Client: The target is small ribosomal subunit protein bS20 from Candidatus Uhrbacteria.

Target sequence: MPNLKNAKKALKQSVARASRNKIVEANIDSMRRQFRKLLEAGKHEDASKLVRDLGKTLDKAVTKNVLKLNTAARIKSRTAIRLAKSMVK

Starting minibinder: MNISKREYIFNAILAYIEIIIKIPSAGTPSPTTTAAISTLPELIKAAVAADDDDDDLDDDLLRRRRHS

Modelled complex:
């Protein structure tokens, strides 16, 4: 039955999209945790690379409607400021 | 808008940090790196002040809790 096959495919796509959003959010949270660990360890070079990757990930998440634009922009600026403050001290 | 200012702050701070990270562990920093080290504290102060102002504007735009 072509209709049953189409319905199953549509359900699979909906479940995949929801799982992707959760994976993106979990990845962002993991990167923020790792960033704080790198700052505590004084690894500013690694933290800088992570902030750049986090920024790219946040931008993609906004494009995919996983995050709101203001939320992503706030995380990006605050993370960069925190890294800079850590380096000055 | 406010979001563009936040992205500018992000990019500017990262550019200065990347200059500073290239400091050789055993050598004398280049003139560009020395200038970046001297400038970064004032850039941070300016960025924090701008971020606080943007937070007030972001609160207006986001309509987050009852008190806004």
């Amino acid at each position: 039955m072509p209709n049953l096959k189409n319905a199953k495919k549509a359900l699979k796509q909906s479940v995949a999209r929801a799982s992707r959003n959760k994976i993106v959010e979990a990845n962002i949270d993991s990167m923020r945790r790792q960033f704080r660990k790198l700052l505590e360890a004084g690894k500013h070079e690694d933290a800088s690379k992570l902030v750049r990757d986090l920024g790219k990930t946040l931008d993609k998440a906004v494009t995919k409607n996983v995050l709101k634009l203001n939320t992503a922009a706030r995380i990006k600026s605050r993370t960069a400021i925190r890294l800079a403050k850590s380096m000055v001290k | 808008m406010n979001i563009s200012k936040r992205e500018y702050i992000f990019n500017a701070i990262l550019a200065y940090i990347e200059i500073i990270i290239k400091i050789p562990s055993a050598g004398t920093p280049s003139p560009t790196t020395t200038a970046a080290i001297s400038t970064l504290p004032e850039l941070i102060k300016a960025a924090v002040a701008a971020d606080d102002d943007d937070d007030d504007l972001d609160d207006d735009l986001l309509r987050r809790r009852r008190h806004s």

Consultant: All structures and binding effects here are computed predictions, not experimental measurements.

Client: In the binder's first helix, R6 lies against target A73, R74 and S77, hydrogen-bonding to S77. Should R6->Y be avoided?

Consultant: Yes, predicted binding drops. Tyrosine removes a positive charge near target R74, but the variant cannot be placed reliably, so its contacts offer no explanation.

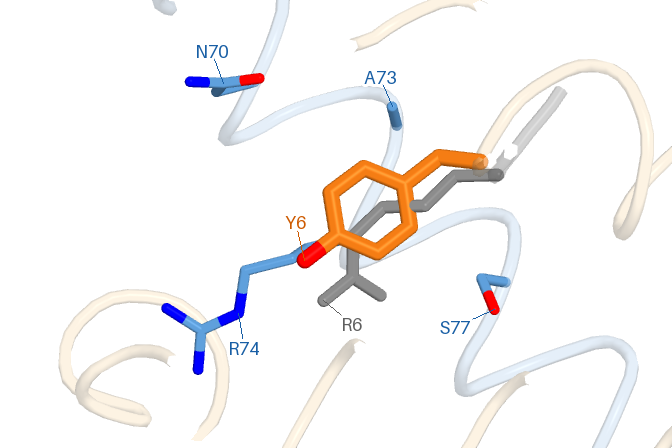
R6->Y, with the old side chain gray, the new one orange and target N70, A73, R74 and S77 blue. These views use one predicted model apiece and draw its polar contacts as dashes; the text counts only contacts that most of the models share.

Client: Binder P41, in the second helix, touches target V88. By your best estimate, does P41->R strengthen, weaken or preserve predicted binding?

Consultant: Strengthens, by this estimate, making this variant the incumbent. Arginine only grazes target V88, which now meets binder I37 instead of I44. Removing proline may let the helix settle better.

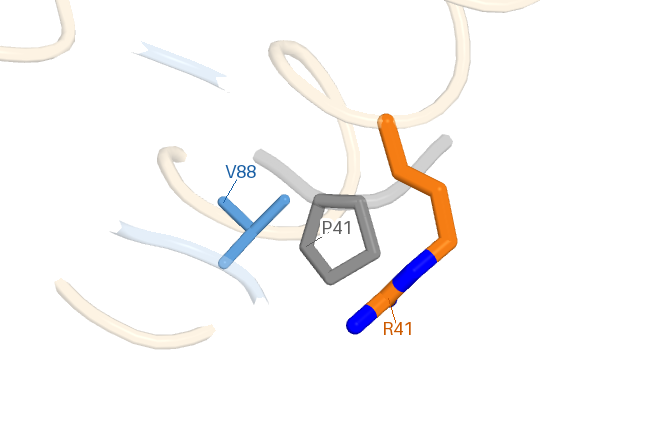
P41->R beside target V88.

Client: Binder I21, in the first helix, contacts target E45 and M87, while binder N2, T32 and R66 have no lasting partners. Would weaker binding be expected from N2->S/I21->L/T32->D/R66->N?

Consultant: No, better binding is predicted, and all four carry forward. Leucine keeps both contacts and adds target H44. That may help, but no substitution is isolated.

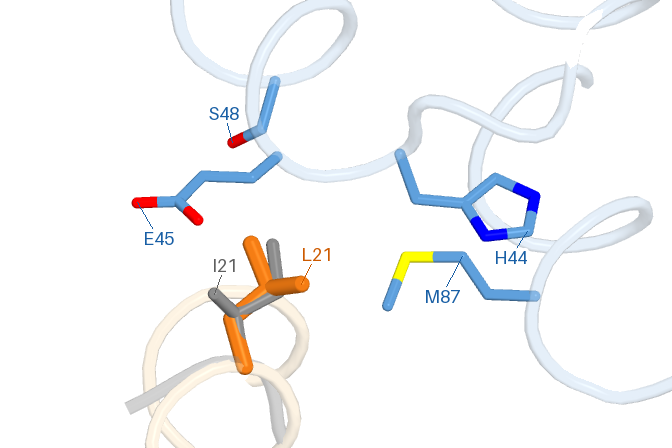
I21->L among target H44, E45, S48 and M87.

Client: The binder's terminal S68 makes no steady contact. What is the expected outcome of S68->Q?

Consultant: Likely comparable to the incumbent, which stays. Glutamine finds no partner either, and a salt bridge from binder D55 to target R78 disappears without evident cost.

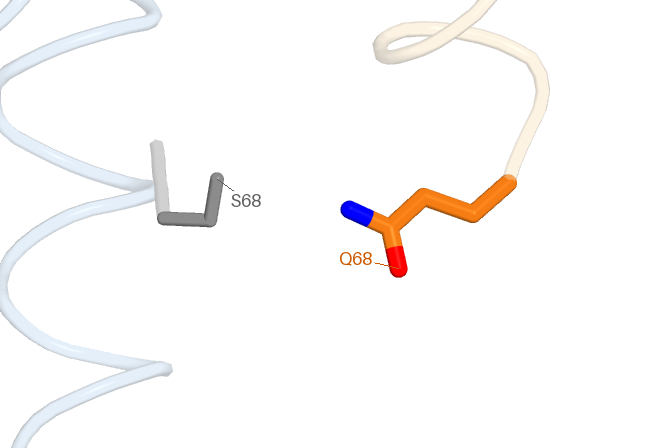
S68->Q, with the old binder overlaid on the new pose and no target residue nearby.

Client: Binder K45, in the second helix, also lacks a steady contact. With K45->E, would the complex be more or less stable?

Consultant: About equally stable in the model, so K45 stays. Glutamate does not engage the target either, probably explaining why the charge reversal matters little.

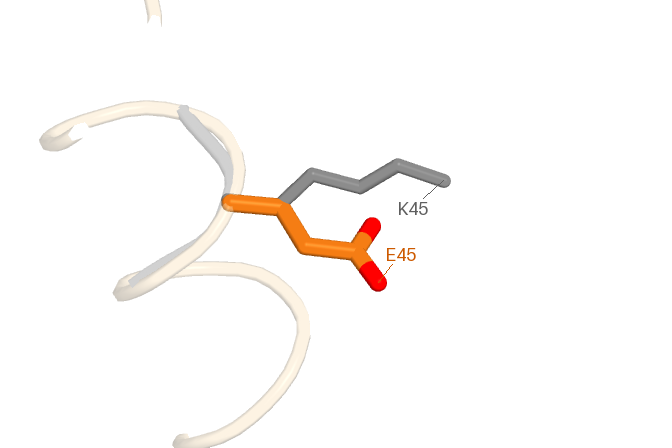
K45->E, with no target residue nearby.

Client: Binder I3, in the first helix, touches target L69 and N70. In the binder's loops, D54 grazes target R78, while D53 and S68 are unengaged. True or false: I3->A/D53->E/D54->P/S68->Q would favor binding.

Consultant: True, as predicted, and this becomes the incumbent. A3 keeps only target L69, P54 still grazes target R78, and the other two remain free. Binder F10 gains target A80, while binder D55 loses its bridge to R78. S68->Q was neutral alone, so the benefit probably lies among the other three.

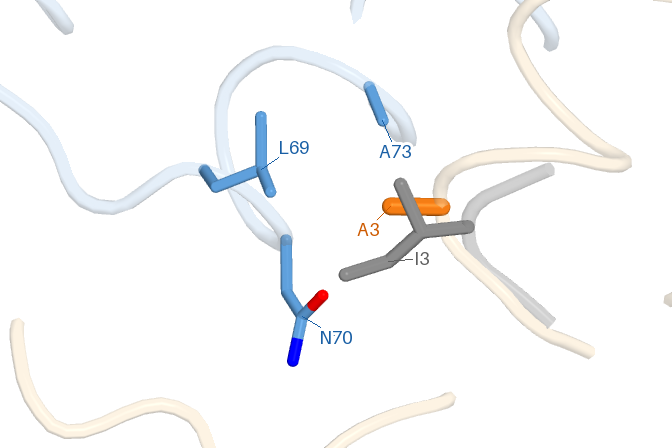
I3->A near target L69, N70 and A73.

Client: Binder F10, in the first helix, nestles against target V51, K76 and A80. Should F10->V be avoided?

Consultant: Yes, predicted binding drops sharply. Valine touches target K76 and S77 but loses V51 and A80. The binder shifts, and its R6 loses the hydrogen bond to target S77. The large ring seems necessary to span the two target helices.

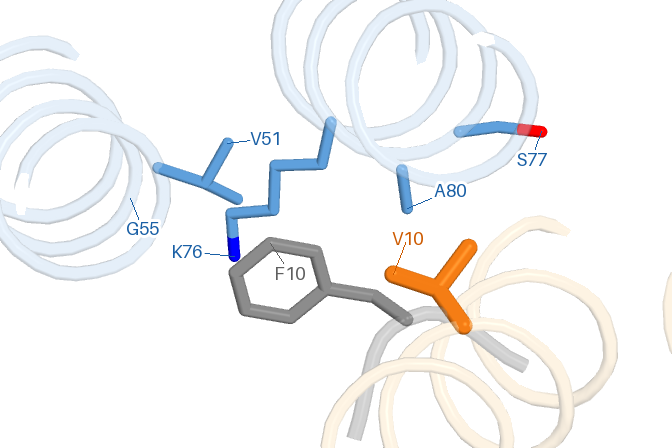
F10->V among target V51, K76, S77 and A80.

Client: Besides binder F10, consider I44, against target A84 and K85, and binder D55 and L62, which brush target R78 and L67 respectively. Does F10->M/I44->M/D55->E/L62->A strengthen, weaken or preserve predicted binding?

Consultant: Weakens it greatly, by this estimate. M44 adds target V88, E55 bridges to target K85, and A62 sits free. M10, like valine, misses target V51 and A80, making the lost ring a plausible but unisolated cause.

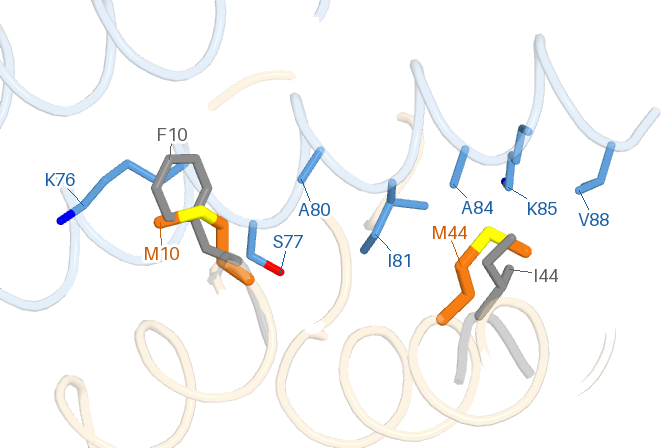
F10->M/I44->M with target K76, S77, A84, K85 and V88.

Client: Binder L14, in the first helix, rests on target V51 and R52. Would weaker binding be expected from L14->M?

Consultant: No, better binding is expected, and it becomes the incumbent. Methionine keeps both partners and reaches target A80, perhaps because its longer, flexible chain fits between the helices. Binder L61 also gains target E25 and I28, although binder D60 approaches the like-charged target D29.

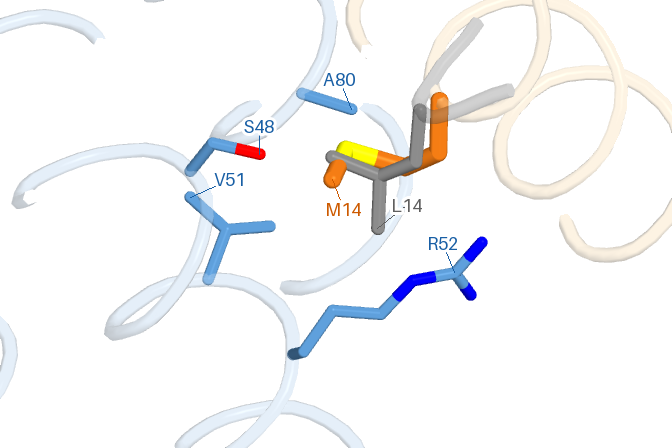
L14->M among target S48, V51, R52 and A80.

Client: Binder L62, in the third helix, now leans on target K22. Report the expected outcome of L62->K.

Consultant: Likely impaired relative to the incumbent. Lysine loses that contact, and binder D58 lets go of target R32, R74 and I75. Repulsion from target K22 may dislodge this stretch.

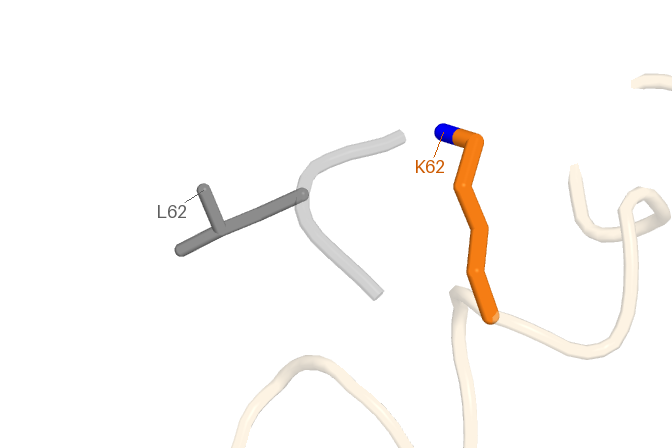
L62->K, with the old binder overlaid on the new pose and no target residue nearby.

Client: Binder L40, in the second helix, sits against target A84 and V88. Would L40->H make the complex more or less stable?

Consultant: Much less stable, by prediction. Histidine holds neither partner, and binder A47 loses target I81. New salt bridges elsewhere do not compensate. A polar ring probably suits this nonpolar patch poorly.

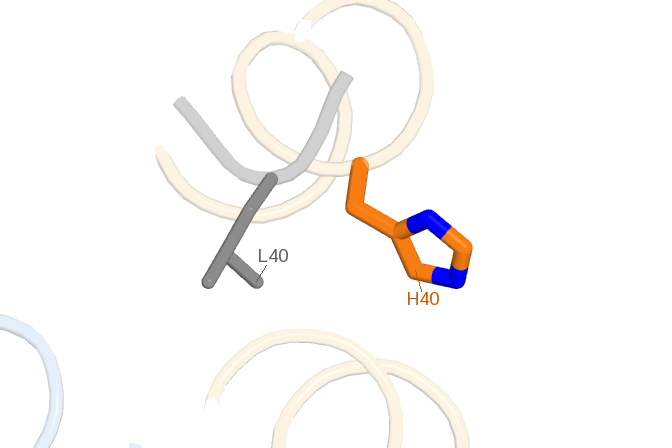
L40->H, with the old binder overlaid on the new pose and no target residue nearby.

Client: Binder V48, in the second helix, only skims target I81 and K85. True or false: V48->E would favor binding.

Consultant: False; predicted binding is about unchanged, so V48 stays. Glutamate contacts both more fully and forms a salt bridge with K85, but the cost of shedding water may cancel the gain.

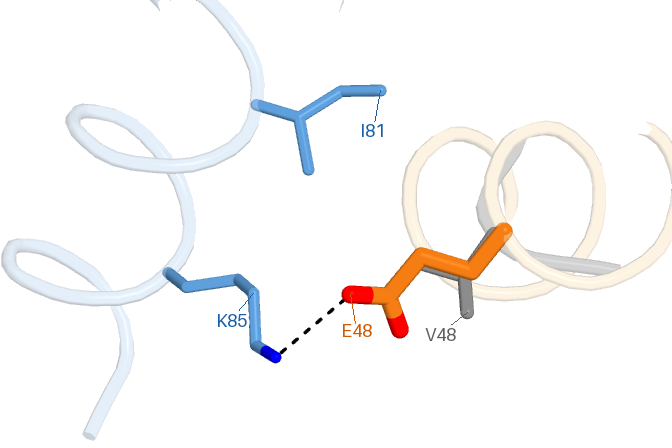
V48->E beside target I81 and K85.

Client: Binder R6 still hydrogen-bonds to target S77, and binder I17 contacts target L83, A84 and M87. Binder E53 and L57 touch target R74, with E53 also bonding to R74 and R78. Should R6->Y/I17->V/E53->D/L57->D be avoided?

Consultant: Yes, modelled binding falls steeply. Y6 and V17 retain their packing, but the S77 bond goes. D53 bridges to target R78 instead of R74, D57 is unengaged, and binder D58 also loses R74. Tyrosine was unfavorable alone, and the loosened loop may add to the loss.

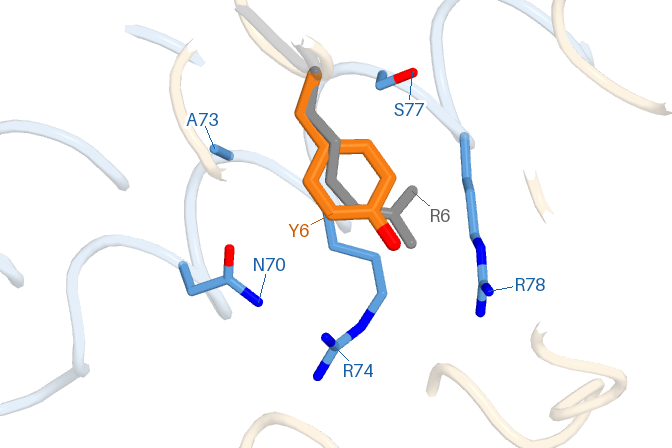
R6->Y near target A73, R74, S77 and R78.

Client: Binder I20 touches target M87, and binder L61 contacts target E25, I28, D29 and L67. With binder F10 and L62 placed as before, does F10->M/I20->V/L61->Y/L62->K strengthen, weaken or preserve predicted binding?

Consultant: Weakens it greatly, by this estimate. V20 keeps its partner, but M10 again misses target V51 and A80, Y61 merely brushes target K68, and K62 is detached. Losses in both the first and third helices probably contribute.

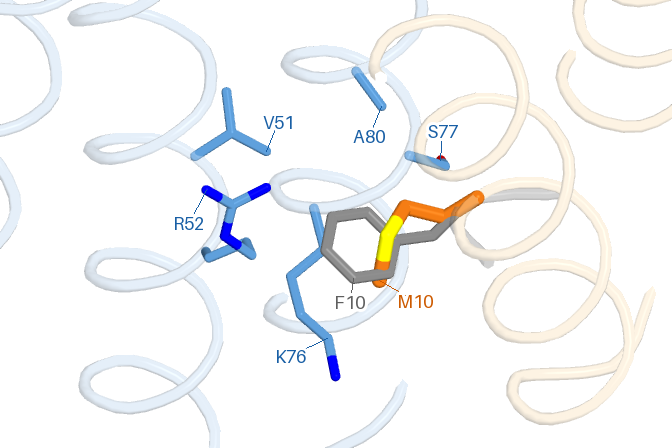
F10->M among target V51, K76, S77 and A80.

Client: Along the binder's first helix, I9 touches target I81, I13 touches target A80, E18 bridges to target R52, and L21 meets target H44, E45 and M87. Would weaker binding be expected from I9->V/I13->L/E18->L/L21->V?

Consultant: Yes, weaker binding is predicted. V21 keeps its partners and L13 adds target I81, but V9 scarcely reaches the target. L18 touches target R52 without pairing with its charge. That lost bridge may matter, though it is not isolated.

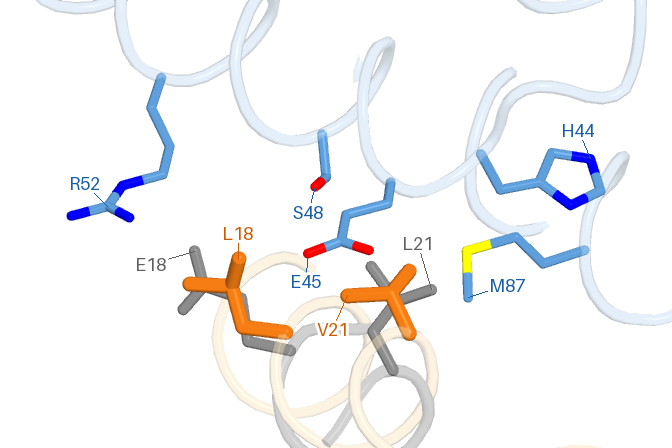
L21->V/E18->L with target H44, E45, R52 and M87.

Client: Besides binder L21, take I37, on target V88, D55, grazing target R78, and D58, holding target R32, R74 and I75. Report the expected outcome of L21->F/I37->V/D55->Y/D58->N.

Consultant: Likely impaired. F21 adds target S48, V37 keeps its partner, and Y55 sits free. N58 loses the salt bridge to target R74 and only brushes R32 and I75, one possible cause among several.

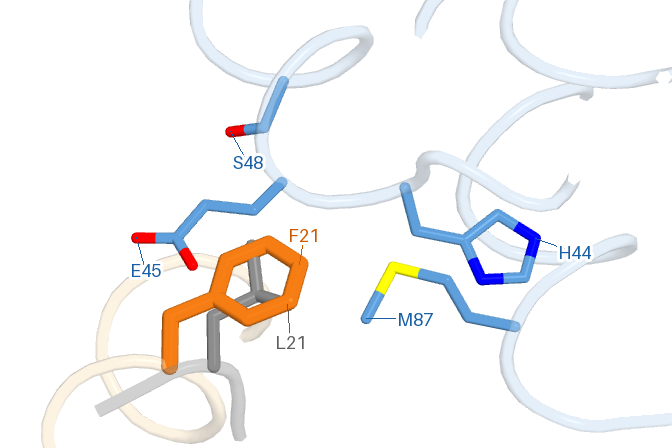
L21->F among target H44, E45, S48 and M87.

Client: Binder I44, in the second helix, rests on target A84 and K85. Would I44->V make the complex more or less stable?

Consultant: About equally stable, as computed, so the incumbent stays. Valine keeps both contacts, suggesting that isoleucine's extra carbon adds little.

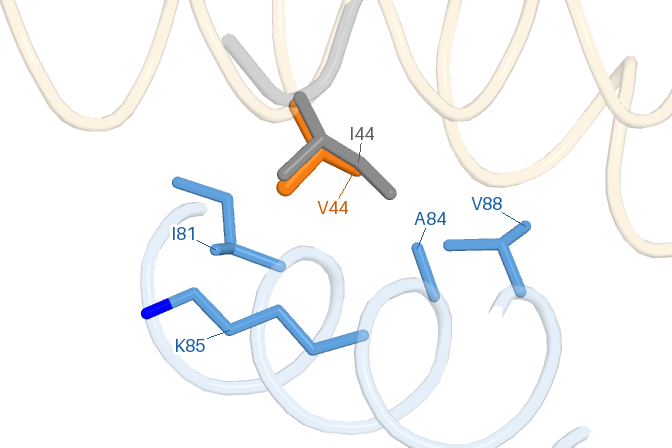
I44->V near target I81, A84, K85 and V88.

Client: Binder A47, one turn along, touches target I81. True or false: A47->F would favor binding.

Consultant: False; it is predicted to disfavor binding. Phenylalanine adds target S77 and R78, but binder I9, L57 and D58 lose contacts with target I81, R74 and R32 respectively. The ring may crowd its neighbors.

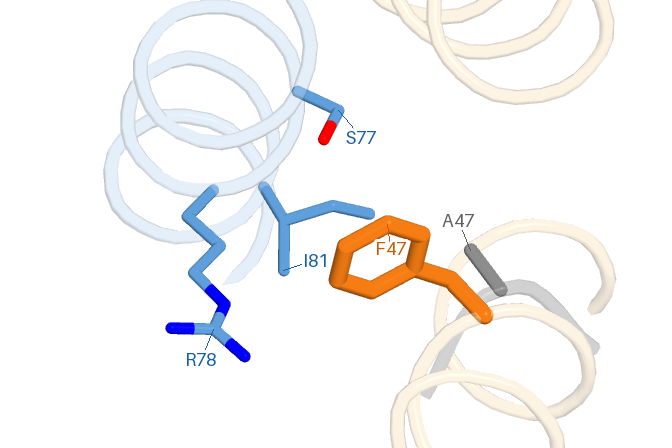
A47->F beside target S77, R78 and I81.

Client: Which design comes out best overall?

Consultant: The incumbent established by L14->M, which also carries N2->S/I3->A/I21->L/T32->D/P41->R/D53->E/D54->P/R66->N/S68->Q. It is predicted to bind far better than the start, with a confidently modelled interface.

Final sequence: MSASKREYIFNAIMAYIEIILKIPSAGTPSPDTTAAISTLRELIKAAVAADDEPDDLDDDLLRRRNHQ

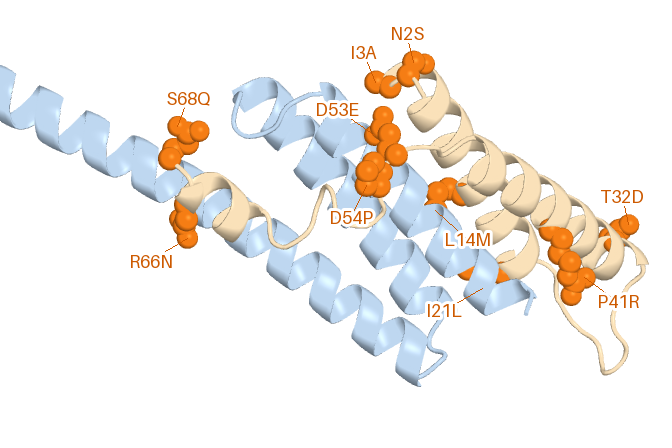
The final complex, with the target pale blue, the binder pale orange and side chains that differ from the start as orange spheres.

Client: What does this target want from a binder?

Consultant: The predictions favor a nonpolar face on the binder's first two helices: phenylalanine at 10 and methionine at 14 against target V51 and A80, and leucine at 40 against target A84 and V88. Binder position 41 prefers arginine to proline, 44 accepts isoleucine or valine, and 47 does better with alanine than a bulky ring.

Around that face, they favor binder R6 bonding to target S77 and binder L62 against target K22. Less certainly, since the evidence comes from combined substitutions, they favor binder L21 and L61 for packing, an acidic residue at 18 for target R52, and acids at 53 and 58 for target R74.

They argue against removing the ring at binder position 10, or introducing tyrosine at 6, histidine at 40 or lysine at 62. An added contact or salt bridge does not by itself improve predicted binding, especially when existing contacts are lost.